The target is the DNA starvation/stationary phase protection protein from Bacillales.

Target sequence: MAIEHAHSHRHPEESAAITLNHLVANLGVLYVKLHQYHWHVKGPHFFTLHAKFEELYNDTTGYFDSFAERLLQLGERPYSTLQEFNEHAFIKEEVYQQEIHADKMVEDLVNDYRAIRDYTVKGIELAGNEGDTVTEDMLIEYKNNLDFQLWNLQAYLGKDATEGE

Starting binder: QESSDERSEAEVYEAKSAFARHNMKYMIKKGYDPAKLIAFYERVLKELDDPSDIMMTKIELALALKYLKKKQQ

Computed backbone of the complex, before any changes:
């Protein structure tokens, strides 16, 4: 008998539900981080990046809500406080105390989006293994969006989408 | 290792142009005034000395001019 199939719970980071909840936490942090950059960006490309960071935090809000609600549909409890987001997120934020060059803001976001993408890819595999085809489909769609955002952010920097991978 | 550090000016231009085209479309949809953008970019160009900033700003300016012409039609 394949006990592993009946109890395919391994390390906490190895289920679709755990992946969704960690994504909820990271998108909570990312939402604030994108607002920070939106408020503080300066330089010759102010209008461009001010608008771009707004587009990104609105995009982030949509997925944030979708993943939290998917958790509820699965009978799971989404993280829903700033404390829980900070505790479970892997992307980093910092208090804004001195000016950060606009290119550095974009480079930092590329790093964050890559980390989120890589984690999302793990979630796709886990959802598929569990037979959770709806979560798998949601995460595949998000990965497609992440690939576009990474291409677009790298293009601002004059780079190919995968440069530095 | 897939990436290359030896990007041509043409490749950098095409990447920045692709970003700027998508971004300008978003800004216009959100109600940004092309005339205000043009005034800003023209002022910025007078003071820029970094080639990369000059390239991007010229791309942004050209796009804003295109949308001003479209708005006037």

The structures and binding effects described here were all predicted by computation, not measured.

The first variant made the binder substitutions R7F and Y26H. R7, in a loop, had hydrogen-bonded to the backbone of target G158, touched K159 and formed a salt bridge with E163. Y26, on helix 1, had lain against target A51 and E55 and hydrogen-bonded to E54. The variant was predicted to bind far less tightly than the starting design, which remained the current lead. It could not be placed reliably on the target. Phenylalanine can make none of arginine's polar interactions, but either substitution could have been responsible.

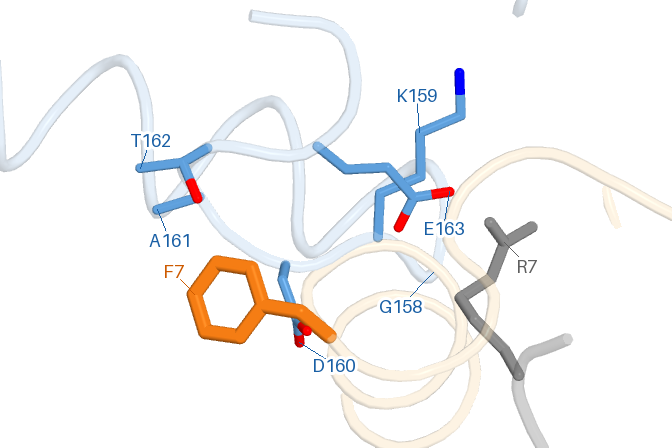
R7F near target G158 through E163, with the variant laid onto the earlier pose, the old side chain gray, the new one orange and target residues blue. Dashes in these pictures mark polar contacts in a single prediction; the description keeps to bonds found in a majority of the models.

Next came F19I with D53E. F19, on helix 1, had nestled among target T48, K52, N152, A155 and Y156, while D53, on helix 3, had touched target P44 and hydrogen-bonded to H45. Predicted binding was much weaker, and no dependable complex emerged. Isoleucine probably could not fill the space of the ring, and the longer glutamate may have overshot H45.

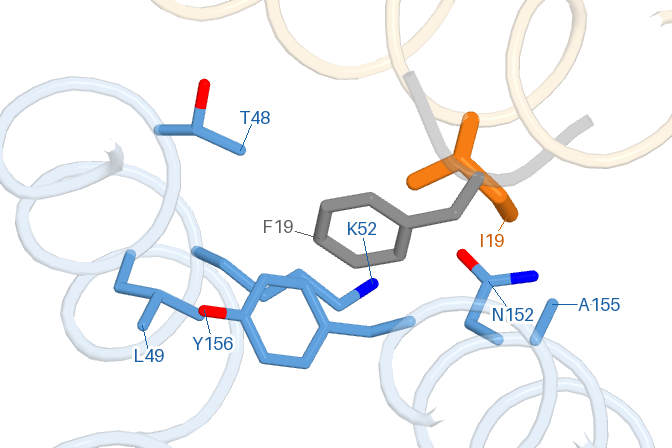
F19I among target T48, L49, K52, N152, A155 and Y156.

N23L and E60K changed two binder residues that met target T48. N23, on helix 1, had hydrogen-bonded to its backbone, and E60, on helix 3, to both T48 and target H45. The variant was expected to lose much of its affinity. L23 lay against target T48, A51 and K52, and K60 kept both hydrogen-bond partners, but binder R7 and Y26 lost their bonds to target G158 and E54. The charge reversal may have been costly, though the local contacts did not explain so large a drop.

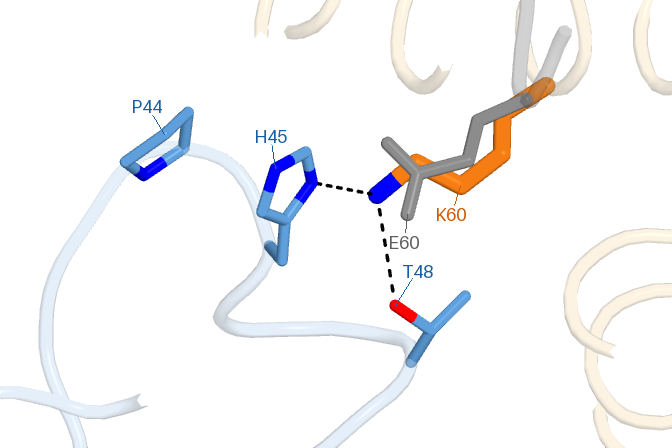
E60K beside target P44, H45 and T48.

L37E was paired with E60N. L37, on helix 2, had rested on target F47, and E60 had bridged target H45 and T48. When the pair was modeled, the complex was about as stable as before, and the lead stayed. E37 still reached F47, presumably through its methylene groups, while N60 only brushed T48. The hydrogen bonds of E60 thus seemed dispensable, although a new one from binder Y32 to target E54 may have compensated.

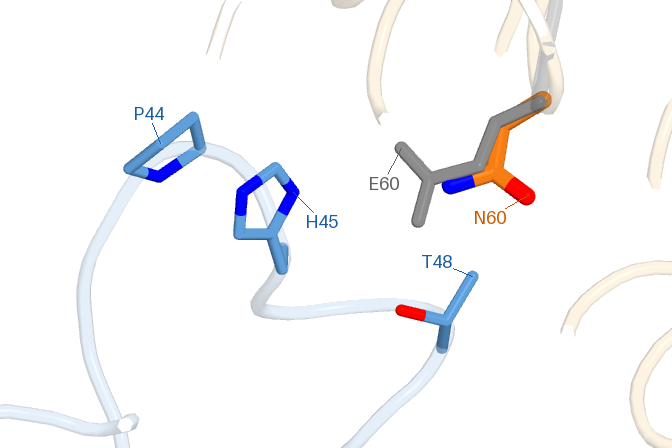
E60N beside target P44, H45 and T48.

F40Q and D53S altered the binder's hold around target P44. F40, on helix 2, had covered P44 and F47, and D53 had touched P44 and bonded to H45. On this prediction, the pair made binding weaker. Q40 retained only F47, and S53 scarcely reached P44 or H45. Losing both the cover over the proline and the hydrogen bond was a plausible cause.

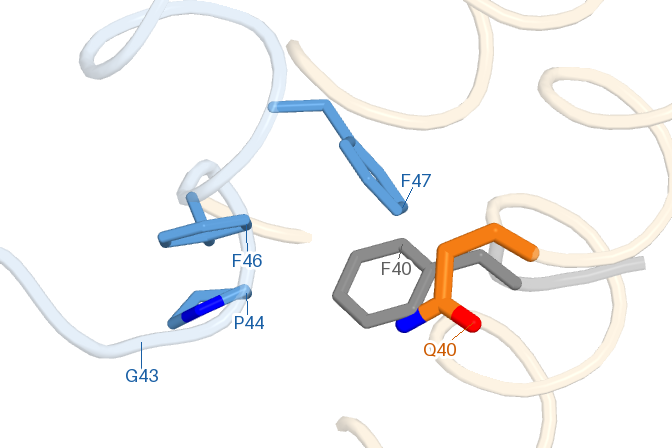
F40Q near target G43, P44, F46 and F47.

F40M came with M56Y. F40 had spanned target P44 and F47, and M56, on helix 3, had lain against target H45 and Y156. This variant was predicted to bind far less tightly than the current lead. M40 kept only F47, and Y56 touched H45 and T48 but not Y156. A rigid ring may have fitted poorly where methionine could bend, though the loss at P44 could also have contributed.

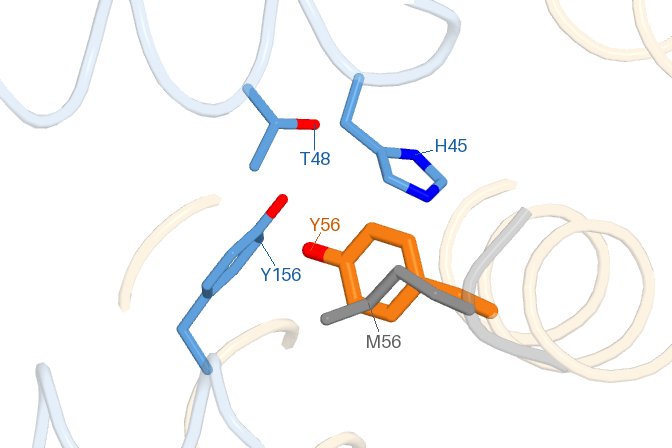
M56Y among target H45, T48 and Y156.

F19E and N23T replaced neighbors on helix 1, the ring lodged between target T48 and Y156 and the amide bonded to the T48 backbone. Computed binding was much weaker, with no trustworthy placement on the target. Burying a carboxylate in place of phenylalanine would be expensive. Both replacements of F19 had now accompanied a collapse, suggesting that the ring mattered, although neither was tested alone.

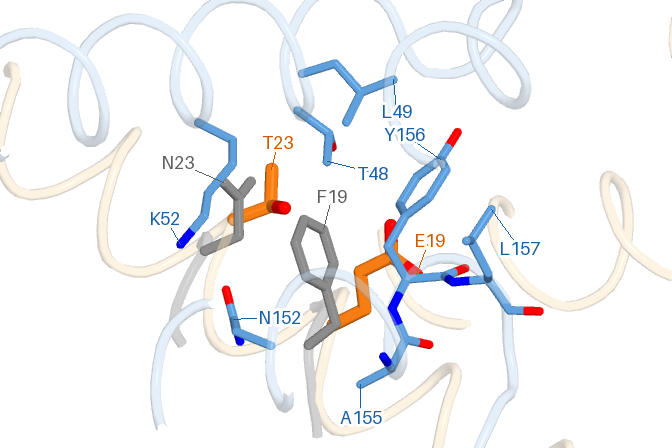
F19E and N23T near target T48, K52, N152, A155 and Y156, with the variant laid onto the earlier pose.

M56Y was then combined with S4Q. M56 had contacted target H45 and Y156, whereas S4, in a loop, had no steady partner. The variant was expected to suffer a large loss of affinity. Q4 just grazed target E163, and Y56 again traded Y156 for T48. Binder Y41 and E60 lost hydrogen bonds to target T48 and H45, respectively. With its companion so peripheral, the tyrosine was the likelier culprit, perhaps by crowding its neighbors.

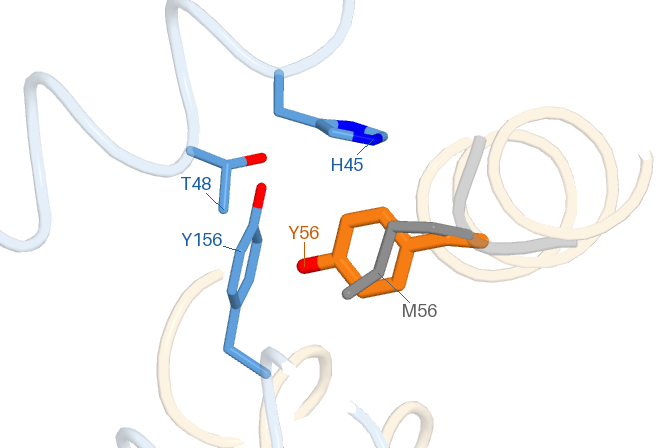
M56Y, from the variant with S4Q, beside target H45, T48 and Y156.

In K16R with D53Y, the lysine on helix 1 had bonded to the backbone of target Y156 and touched G158, and the aspartate had bonded to target H45. In the model the complex was severely destabilized, and no reliable arrangement was found. Longer, shorter and aromatic replacements of D53 had all appeared in poorer variants, hinting that a short carboxylate suited H45. The bulkier arginine could not be cleared, however.

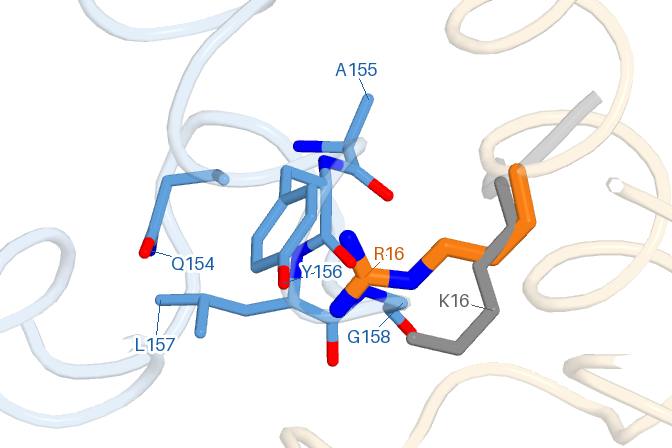
K16R near target Q154 through G158, with the variant laid onto the earlier pose.

V12I and Y26E both fell on helix 1. V12 had only skimmed target G158, while Y26 had contacted target A51, E54 and E55. On this prediction, binding was essentially no different, and the lead was kept. I12 remained marginal, and E26 had little contact beyond a brush with E55. Binder K30 formed a salt bridge with E54, and binder N23 moved from target T48 to K52 and N152. These adjustments may have offset the missing ring.

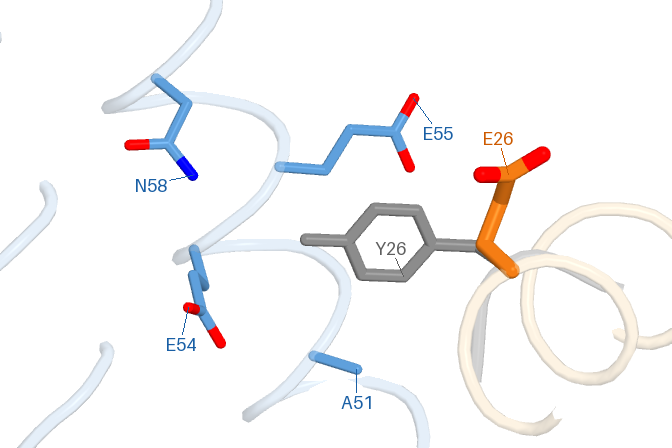
Y26E facing target A51, E54, E55 and N58.

S4N and R7N changed the binder's N-terminal loop, where S4 had no lasting contact and R7 had engaged target G158, K159 and E163. The variant was predicted to bind about as tightly as the current lead and was not carried forward. N4 found no partner, and N7 only approached G158 and E163. The salt bridge apparently added little, as is common for exposed charges on flexible loops.

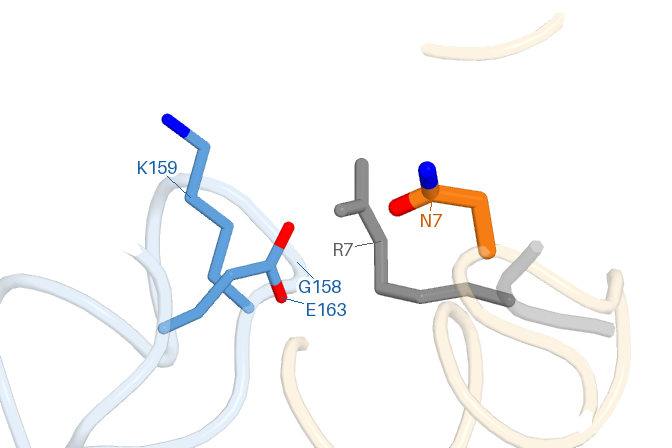
R7N near target G158, K159 and E163.

Y26H returned with F40W. Y26 had bonded to target E54 alongside A51 and E55, and F40 had covered target P44 and F47. Predicted binding was about the same, leaving the lead in place. H26 hardly reached E55, while W40 kept F47 and hydrogen-bonded to the P44 backbone, as an indole NH can and phenylalanine cannot. Since H26 was tolerated here, R7F became the stronger suspect in the first variant.

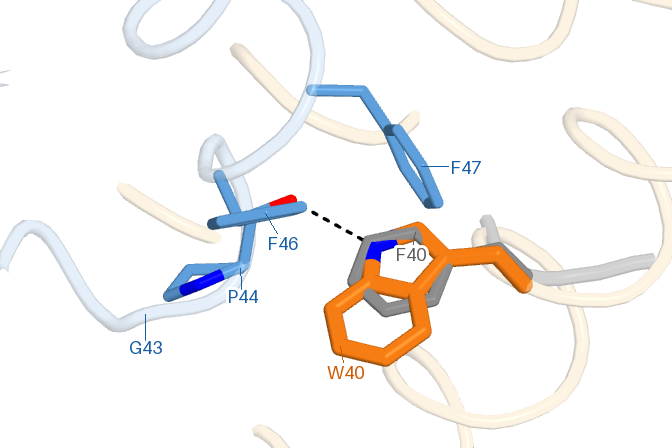
F40W near target G43, P44, F46 and F47.

L37M and V44Y both lay on helix 2, where L37 had touched target F47 and V44 had touched target P44. The variant was expected to gain affinity, and it became the current lead. M37 stayed on F47, and Y44 extended over both G43 and P44. Binder F40 also reached target F46, although binder Y41 lost its bond to target T48. A flat ring suits an exposed glycine-proline surface, which may explain the gain, but the methionine's share was not separated.

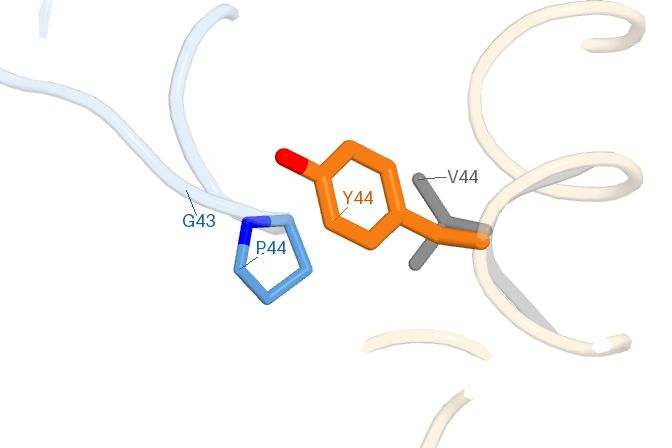
V44Y over target G43 and P44.

N23M and F40H were made on this new lead. N23 had bonded to the backbone of target T48, and F40 had contacted target P44, F46 and F47. When the pair was modeled, the complex was stabilized, and this variant took the lead. M23 stretched across target T48, A51 and K52. H40 kept F47 and hydrogen-bonded to the backbone of G43 and P44. Binder F19 added target L49, and binder H22 added target E55 and N152. Broader nonpolar contact and a ring able to bond to the loop could each have helped.

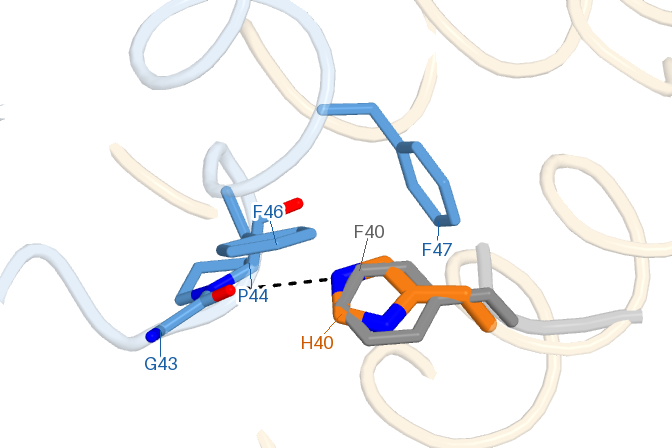
F40H near target G43, P44, F46 and F47.

M23H was joined by L48I. M23 had covered target T48, A51 and K52, and L48, in a binder loop, had touched target P44. On this prediction, binding became weaker than in the current lead. I48 kept P44, while H23 gave up A51 and hydrogen-bonded to E55. Farther along helix 1, binder A15 and K16 lost contact with target G158. The stiffer, more polar histidine may have unseated the helix, although the isoleucine was not ruled out.

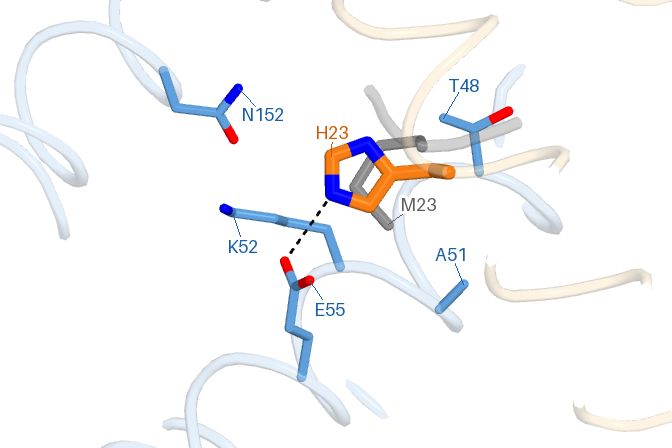
M23H near target T48, A51, K52, E55 and N152.

K16Y and Y44T followed. K16 had bonded to the backbone of target A155 and Y156 and touched G158, and Y44 had covered target G43 and P44. The variant was predicted to bind less tightly than the current lead. Y16 leaned on Y156 without those hydrogen bonds, T44 reached only P44, and binder H40 lost its bond to G43. Lysine probably suited the carbonyls at the end of the target helix better, and threonine likely covered too little of the loop.

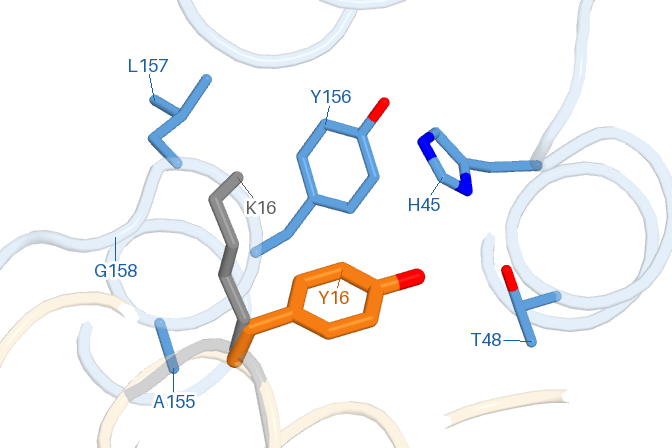
K16Y near target H45, T48 and A155 through G158.

R7K and D49T changed two binder loop residues. R7 had formed salt bridges with target D160 and E163, and D49 had no steady contact. Computed binding was about the same, so the lead stood. Neither new residue held on to the target, again suggesting that the arginine's salt bridges were expendable.

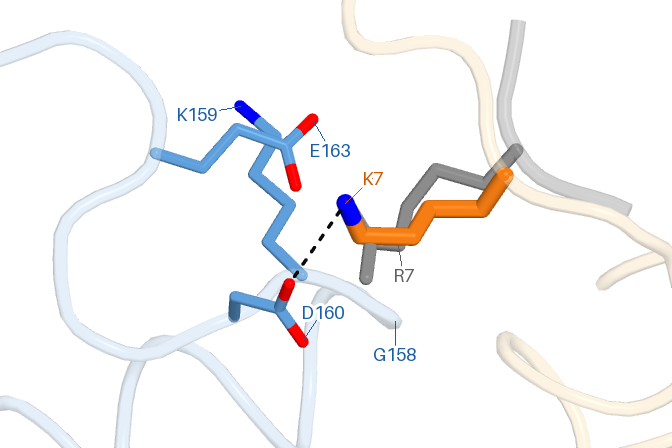
R7K near target G158, K159, D160 and E163.

The best design overall carried L37M, V44Y, N23M and F40H. It had a confidently modeled interface and was predicted to bind more tightly than the starting binder.

Final binder: QESSDERSEAEVYEAKSAFARHMMKYMIKKGYDPAKMIAHYERYLKELDDPSDIMMTKIELALALKYLKKKQQ

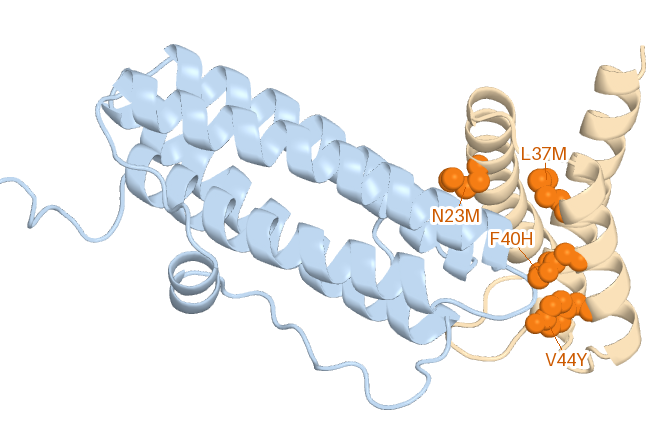
The whole final complex, with the target pale blue, the binder pale orange and side chains that differ from the start as orange spheres.

The predictions favor a binder that covers both the target's G43 to K52 stretch and its surface from N152 to G158, though every preference is inferred from paired substitutions. On helix 1, they favor phenylalanine at 19 between those regions, a flexible nonpolar methionine at 23 across target T48, A51 and K52, and lysine at 16 against the target backbone. On helix 2, they favor tyrosine at 44 over target G43 and P44, and a ring at 40 that touches target F47, with histidine also bonding to the loop backbone. Binder M27 and M37 complete the cover of F47. On helix 3, they favor a short aspartate at 53 and a pliable methionine at 56, both beside target H45.

Binder positions 7, 26, 37 and 60 were more forgiving in the models, although phenylalanine at 7 and lysine at 60 appeared in much poorer variants. The predictions chiefly argue against removing the ring at 19, putting tyrosine at 56, replacing D53 or leaving target P44 less covered.